# Mutating a minibinder against a macro domain-containing protein

The target is a macro domain-containing protein, possibly just one domain of it.

Target sequence: MIKYRKGDLLAAFKNKELHAIAHQANCFNTMGSGIAKQIREQFPEAYEADLATEKGDRAKLGSLTFTMNEYGSIYNLYGQYNYGREEGRIYTQLDALGQALYTMSLFLEAEADARAIPTSELCVGLPKIGCGLAGEDWSNVEPLIEETLGQFQVYVYEL

Starting binder sequence: MEELKEKAKELVKEFMELWDKFFKNEISVEEAVKKMNEASDKYGGPHFKASFVNIEELEKIRKKQ

A model of the two together, with the target as the first chain:
């Protein structure tokens, strides 16, 4: 069951309240706005993972990159190809986001196993992925999160 | 699907083991970077890529310990 928290996702991660965090990335290696920019600034190793992929490669849609640090794991989910601020435009591609989330779930299962804890005790922190500038409605994304990550303890953070 | 699951399992196990050795000062910064990049290259594919670890970032983390 998704739990909603008001607060700073990255602060919670640094406080070791979460085992993993994720955000949606575009395929152009920018991580230039919103939560992606904050992740790039505070966790440069997550941006290095993104930079290891080809800028503008459409084949990245539906995939992920990730890294680990002293706090846990960080996932860049390629749920959108391009980026922008066009009003009314939806940049999020729900099929791609769902594929990336599913792949992430396999890694989270492996993380829980490696930590010798049940998947229900693996704490995953998320923003409202795919929303905001990327344009999707949370009512369309939330079911994807339940379907792919529902076995974990998921916290969705909003300020 | 089963191949992806096995790749994820092996990569996560290797990464967590390497990070544990790194935080315990049981592995040099250079060796940690080498092994993490090798694991990333070995298991990466069309569904995911793991982090390339930067020597500079690992040195900063080590100095904080």
């Amino acid at each position: 069951m998704i739990k909603y928290r008001k607060g700073d996702l990255l602060a919670a991660f640094k406080n070791k309240e979460l085992h993993a965090i994720a955000h949606q990335a575009n395929c152009f290696n920018t991580m230039g706005s919103g939560i992606a920019k904050q992740i790039r600034e505070q966790f440069p190793e997550a941006y290095e993972a993104d930079l290891a992929t080809e800028k503008g490669d459409r084949a990245k849609l539906g995939s992920l990159t990730f890294t680990m640090n002293e706090y846990g794991s960080i996932y860049n989910l390629y749920g959108q190809y391009n980026y922008g601020r066009e009003e009314g435009r939806i940049y999020t591609q729900l099929d791609a986001l769902g594929q990336a989330l599913y792949t992430m779930s396999l890694f989270l299962e492996a993380e829980a196993d490696a930590r010798a804890i049940p998947t229900s005790e693996l704490c995953v922190g998320l923003p409202k992925i795919g929303c905001g500038l990327a344009g999707e409605d949370w009512s369309n994304v939330e079911p994807l999160i339940e379907e792919t990550l529902g076995q974990f303890q998921v916290y969705v953070y909003e300020l | 699907m089963e191949e992806l699951k096995e790749k994820a399992k092996e990569l996560v196990k290797e990464f967590m083991e390497l990070w544990d050795k790194f935080f315990k000062n049981e592995i040099s910064v250079e060796e940690a970077v080498k092994k993490m990049n090798e694991a990333s290259d070995k298991y990466g594919g069309p569904h995911f890529k793991a982090s390339f670890v930067n020597i500079e970032e690992l040195e900063k983390i080590r100095k904080k310990q």

All structures and binding changes described here are computational predictions, and none has been checked by experiment.

## Trial 1: V12A

With the starting design as the reference, what does V12A in the binder's first helix do? It is predicted to be damaging. Val12 nestles among the target's Met68, Phe107, Ala110 and Glu111, while the alanine variant has no reliable bound structure. The smaller side chain probably leaves this site underfilled.

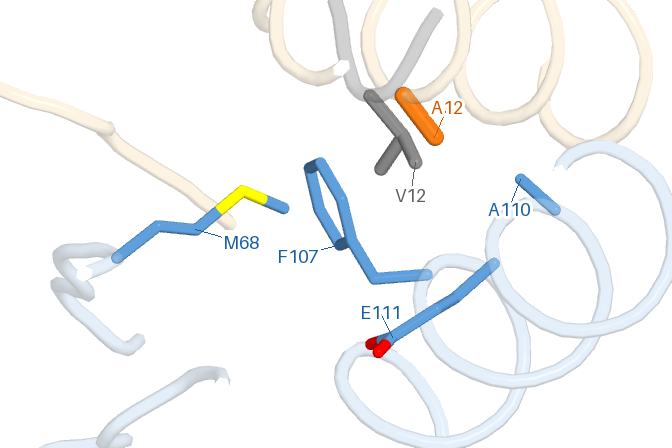
V12A, with the old side chain in gray, the new in orange, and target Met68, Phe107, Ala110 and Glu111 in blue. Only one of the repeated predictions is pictured each time, with dashes for its possible hydrogen bonds; some don't hold up in repeat predictions, and the text doesn't count them.

## Trial 2: M16V

What about M16V, one helical turn along? It is predicted to be tolerated, and the reference stays. Met16 reaches target Met68, Ala114 and Arg115, whereas valine keeps only Ala114, and binder Phe48 loses target Thr103. Methionine's extra reach seems dispensable.

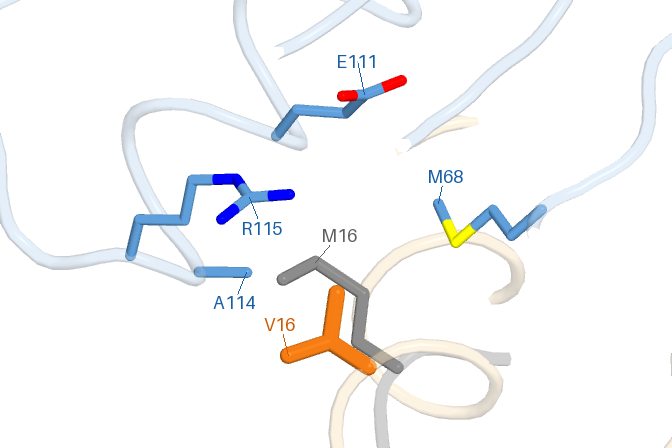
M16V beside target Met68, Glu111, Ala114 and Arg115.

## Trial 3: A8L and F15V

How do A8L and F15V, both in the first helix, fare together? They are expected to hurt. In the reference, Ala8 lies against target Leu106 and Phe107, and binder Phe15 against target Met68. The variant cannot be placed with confidence, and neither mutation can be blamed alone.

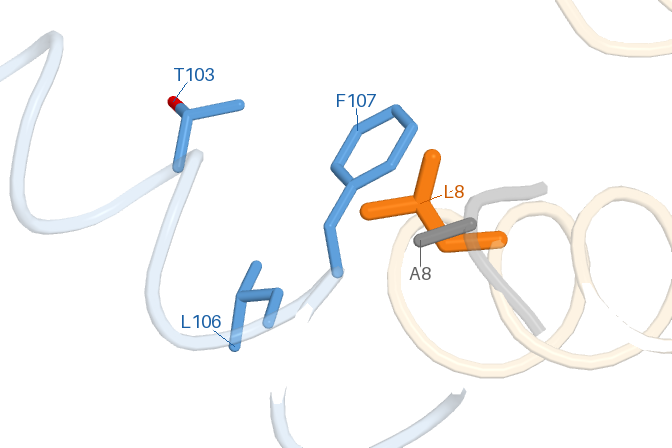
A8L with target Thr103, Leu106 and Phe107.

## Trial 4: A50I

What follows from A50I in the binder's strand? The predicted effect is negative. Ala50 rests on target Phe66, and with isoleucine no dependable complex emerges. There may be little room for bulk where the binder and target strands pair.

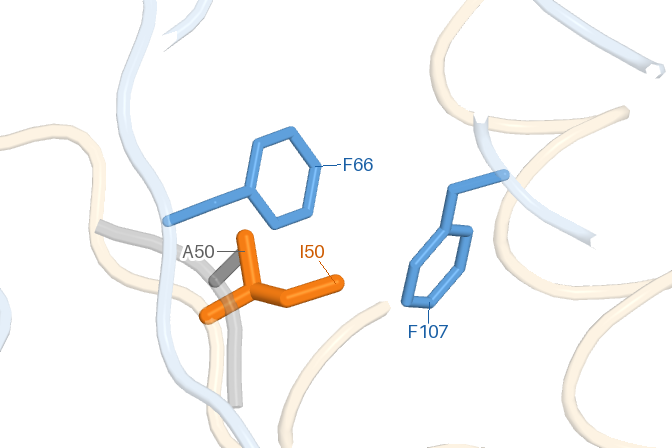
A50I near target Phe66 and Phe107.

## Trial 5: K9N

How does the first helix take K9N? The predicted effect is neutral, and the mutation is not kept. Lys9 only grazes target Ala110 and Asp113, and asparagine grazes Ala110 alone, so this peripheral charge appears to contribute little.

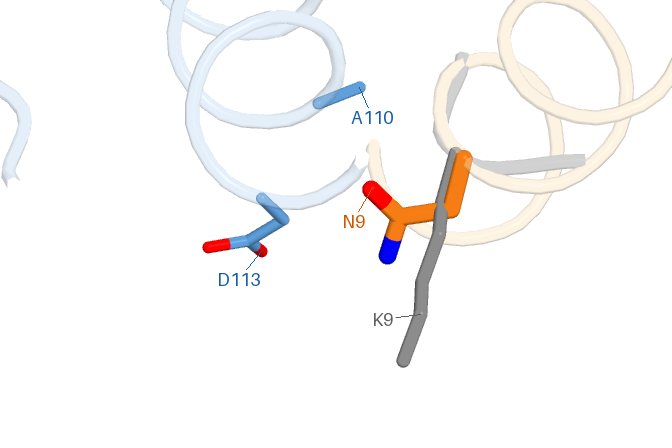
K9N alongside target Ala110 and Asp113.

## Trial 6: A8I

What does A8I do by itself? It is predicted to be advantageous, and this design becomes the reference. Isoleucine meets the same target residues as alanine, Leu106 and Phe107, but presumably buries more of their nonpolar surface. Size at position 8 therefore seems an unlikely explanation for trial 3, leaving leucine's shape or F15V as candidates.

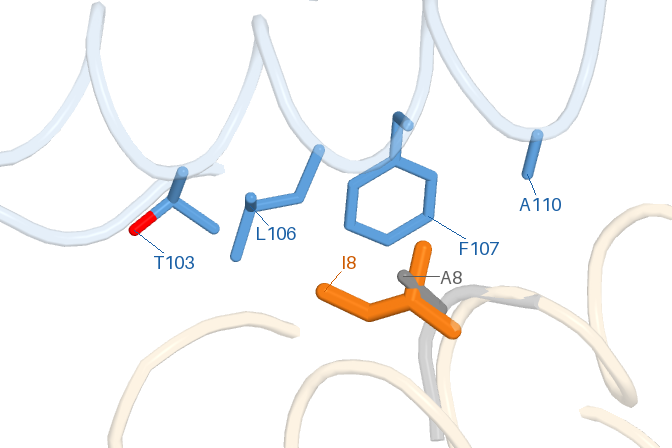
A8I with target Thr103, Leu106, Phe107 and Ala110.

## Trial 7: P46F

What happens with P46F, in the loop before the binder's strand? It is expected to hurt. Pro46 brushes target Ser63, while phenylalanine finds no consistent partner, and binder Lys49 loses a hydrogen bond to the backbone of target Ala52. The neighboring strand may shift in this particular design.

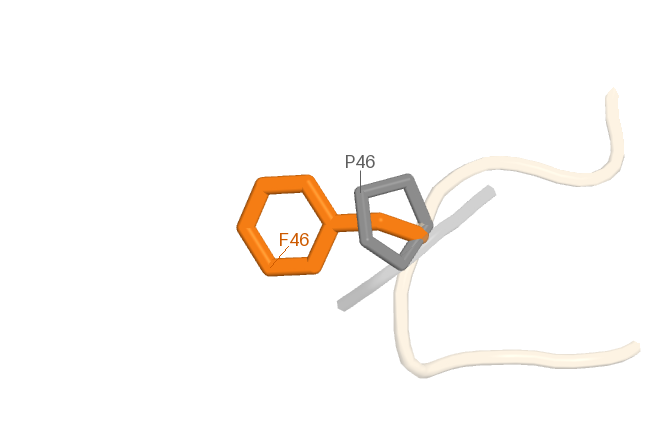
P46F, with no target residue near enough to draw.

## Trial 8: S51D

How does S51D, just past the strand, turn out? It is predicted to be severely damaging. Ser51 makes a backbone hydrogen bond with target Phe66 and both touches and hydrogen-bonds to Thr67. Aspartate loses these, merely skimming target Glu48, Ala49 and Ala52. A larger, negative side chain probably fits poorly in a snug site near acidic residues.

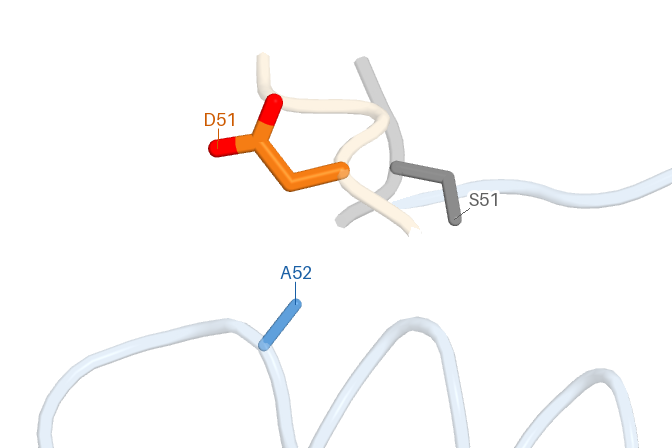
S51D near target Ala52, with the old binder laid onto the new pose.

## Trial 9: A50F

What does an aromatic ring in the strand, A50F, bring? The predicted effect is negative. Ala50 has only a marginal contact with target Phe66 in this reference. Phenylalanine settles against it, and binder Lys49 gains target Thr53. These added contacts do not explain the result, though both larger residues tried here trail alanine.

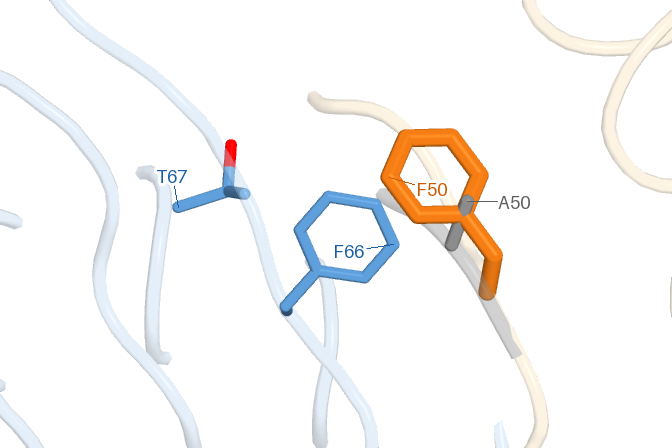
A50F beside target Phe66 and Thr67.

## Trial 10: F15D and G45I

What if F15D in the first helix accompanies G45I in a loop? The pair is expected to hurt greatly. Phe15 leans on target Phe66 in the reference, binder Gly45 has no stable partner, and the variant yields no trustworthy complex. Burying a charge is plausibly costly, but so is losing glycine's flexibility.

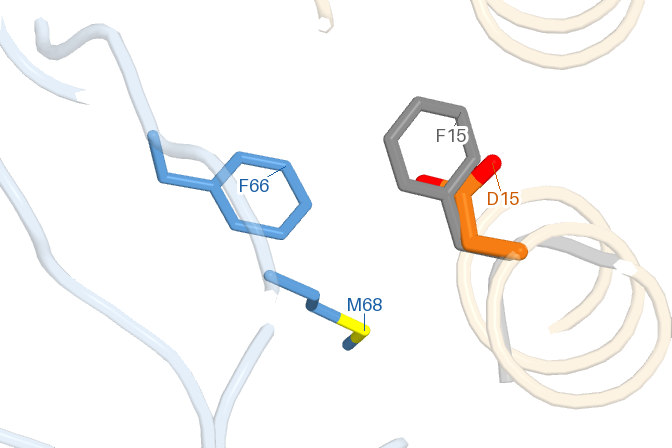
F15D with target Phe66 and Met68.

## Trial 11: I8K

How does I8K compare with the reference? The predicted effect is strongly negative. Ile8 covers target Leu106 and Phe107, and with lysine the binder's placement becomes uncertain. This nonpolar patch probably offers nothing to compensate a buried charge.

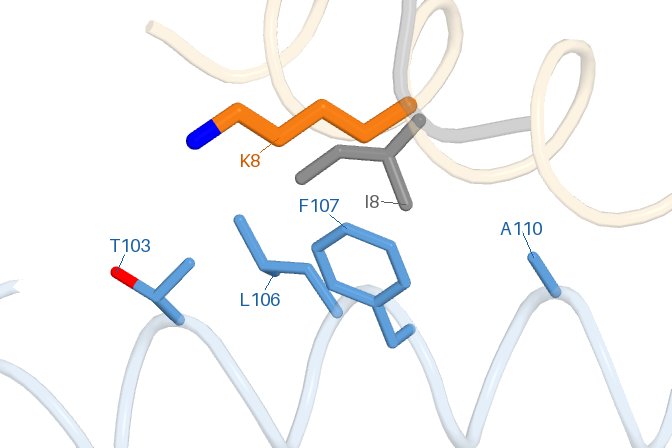
I8K laid onto the earlier design's pose, with target Thr103, Leu106, Phe107 and Ala110.

## Trial 12: L11W

What comes of L11W in the first helix? It is predicted to be damaging. Leu11 contacts target Phe107, and tryptophan adds Phe66, while binder Glu57 and Ile61 gain target Glu48 and Glu45, respectively. The contacts leave the setback unexplained, although the large ring might strain the binder's own packing.

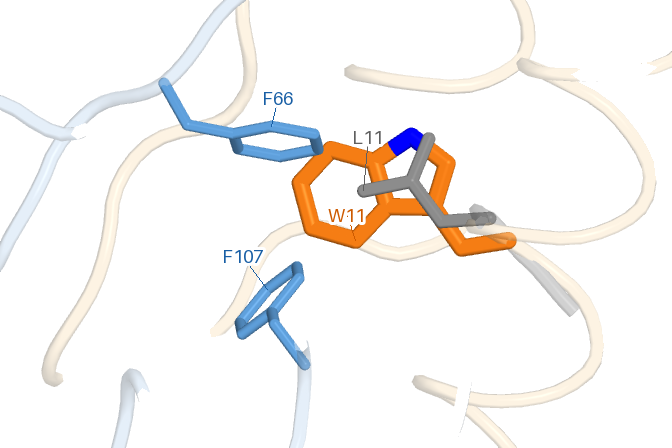
L11W next to target Phe66 and Phe107.

## Trial 13: I8D and S51H

What results from combining I8D and S51H? They are predicted to be highly damaging. Ile8 normally meets target Leu106 and Phe107, and binder Ser51 bonds with target Phe66 and Thr67, but the variant has no credible bound arrangement. A charge at position 8 or crowding at 51 would each fit earlier trials, though their shares cannot be separated.

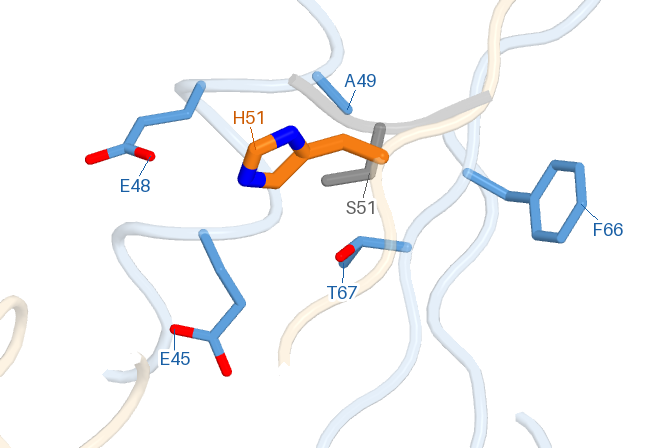
S51H among target Glu45, Glu48, Ala49, Phe66 and Thr67.

## Trial 14: M16K

Where does M16K lead? It is expected to hurt badly. Met16 sits against target Met68, Ala114 and Arg115, whereas the lysine variant cannot be positioned reliably. Since valine is tolerated, the likely trouble is a positive charge in a partly nonpolar site beside that arginine.

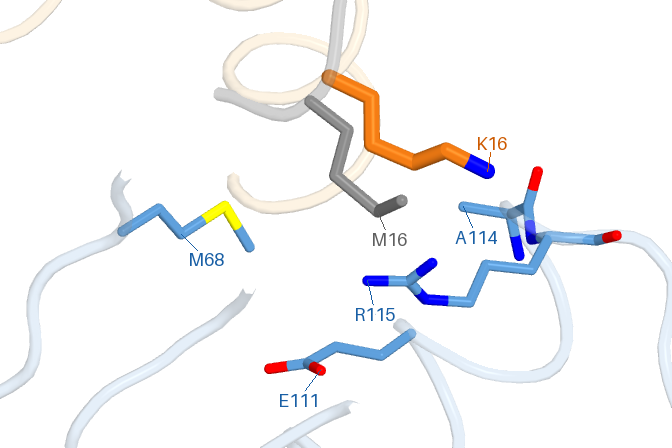
M16K laid onto the earlier design's pose, with target Met68, Glu111, Ala114 and Arg115.

## Trial 15: M16Y and K64R

What about M16Y together with K64R in the third helix? The pair is expected to help, and both enter the reference. Tyr16 keeps methionine's partners, adds target Glu111, and hydrogen-bonds to Glu111 and Arg115. Where binder Lys64 hardly reaches target Glu70, arginine lies against it and forms salt bridges with Glu45 and Glu70. Binder Glu57 and Ile61 also gain target Glu48 and Glu45, respectively. Both new side chains appear to suit their surroundings, but neither is tested alone.

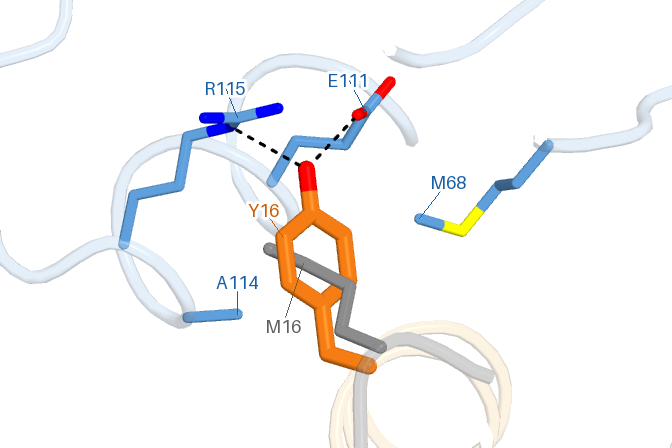
M16Y with target Met68, Glu111, Ala114 and Arg115.

## Trial 16: H47Q and I61Y

How do H47Q, before the strand, and I61Y, in the third helix, perform? They are predicted to be tolerated and are not carried forward. Gln47 keeps histidine's backbone hydrogen bond with target Leu64. Ile61 touches target Glu45, while tyrosine hydrogen-bonds to it and reaches Asn69 and Glu70. Binder Ser51 trades target Thr67 for Ala49, and binder Phe52 loses target Ala52, so gains and losses may cancel.

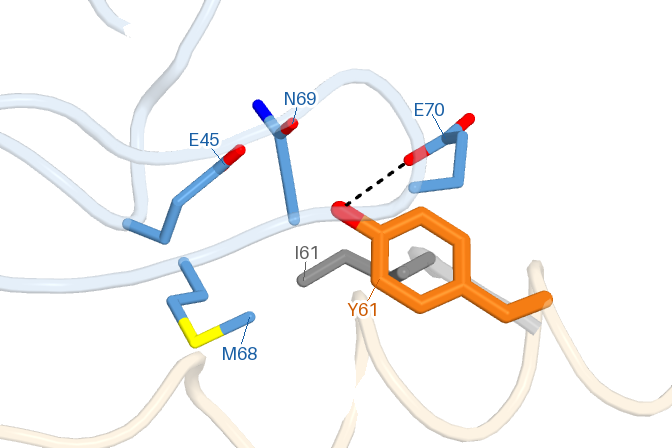
I61Y beside target Glu45, Met68, Asn69 and Glu70.

## Trial 17: P46F

What does P46F do in the current reference? The predicted effect is now neutral, and proline stays. Both residues make only glancing contact with target Ser63, and nothing is lost elsewhere. The cost in trial 7 apparently depends on the surrounding design.

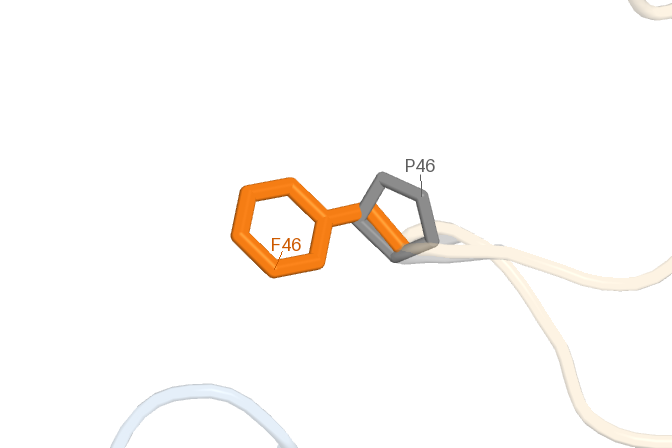
P46F, without any target residue close enough to show.

## Trial 18: V53Y

What is the effect of V53Y, in the loop after the strand? It is predicted to be highly advantageous, giving a new reference. Val53 has no lasting target contact, whereas Tyr53 hydrogen-bonds to the backbone of target Met68. Binder Ile61 gains target Glu70, while binder Phe48, Phe52 and Asn54 lose their links to target Thr103, Ala52 and Glu48, respectively. Tyrosine's reach may provide an anchor that outweighs those losses.

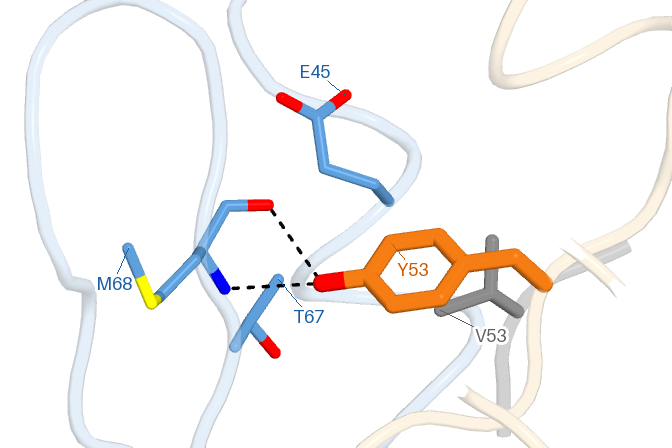
V53Y with target Glu45, Thr67 and Met68.

## The design with A8I, M16Y, V53Y and K64R

The best design overall comes from trial 18. Its predicted binding is far better than that of the start, and its interface is modelled with confidence.

Final binder sequence: MEELKEKIKELVKEFYELWDKFFKNEISVEEAVKKMNEASDKYGGPHFKASFYNIEELEKIRKRQ

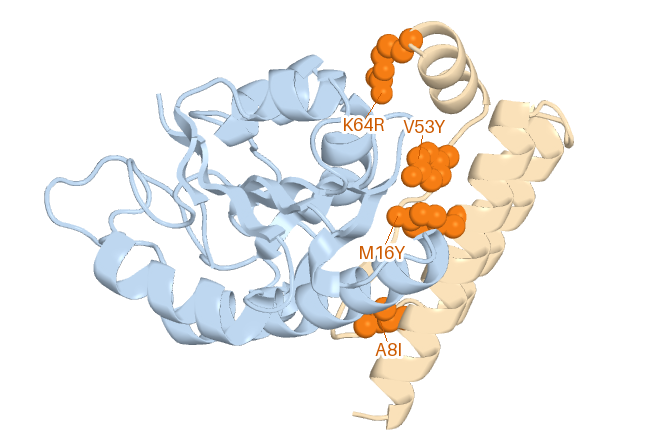
The final complex, with the target pale blue, the binder pale orange and side chains that differ from the start as orange spheres.

## What this target wants from a binder

The predictions favor a nonpolar helix face over the target's Phe66, Met68, Leu106 and Phe107, supplied by binder Ile8, Leu11, Val12 and Phe15. Fit seems to matter more than size. Beside this helix, binder residues 47, 49 and 51 pair through their backbones with target Leu64 and Phe66, with a small alanine preferred at binder position 50 and a hydrogen-bonding serine at 51.

Around that core, they favor binder Tyr53 reaching the backbone of target Met68. They also favor, as a pair, binder Tyr16 bonding to target Glu111 and Arg115 and binder Arg64 bridging target Glu45 and Glu70.

In the binder, the predictions argue against charge at position 8, lysine at 16, aspartate at 51, added bulk at 11 or 50, and shrinking 12. Replacing Phe15 also looks unfavorable, though that evidence comes only from paired mutations.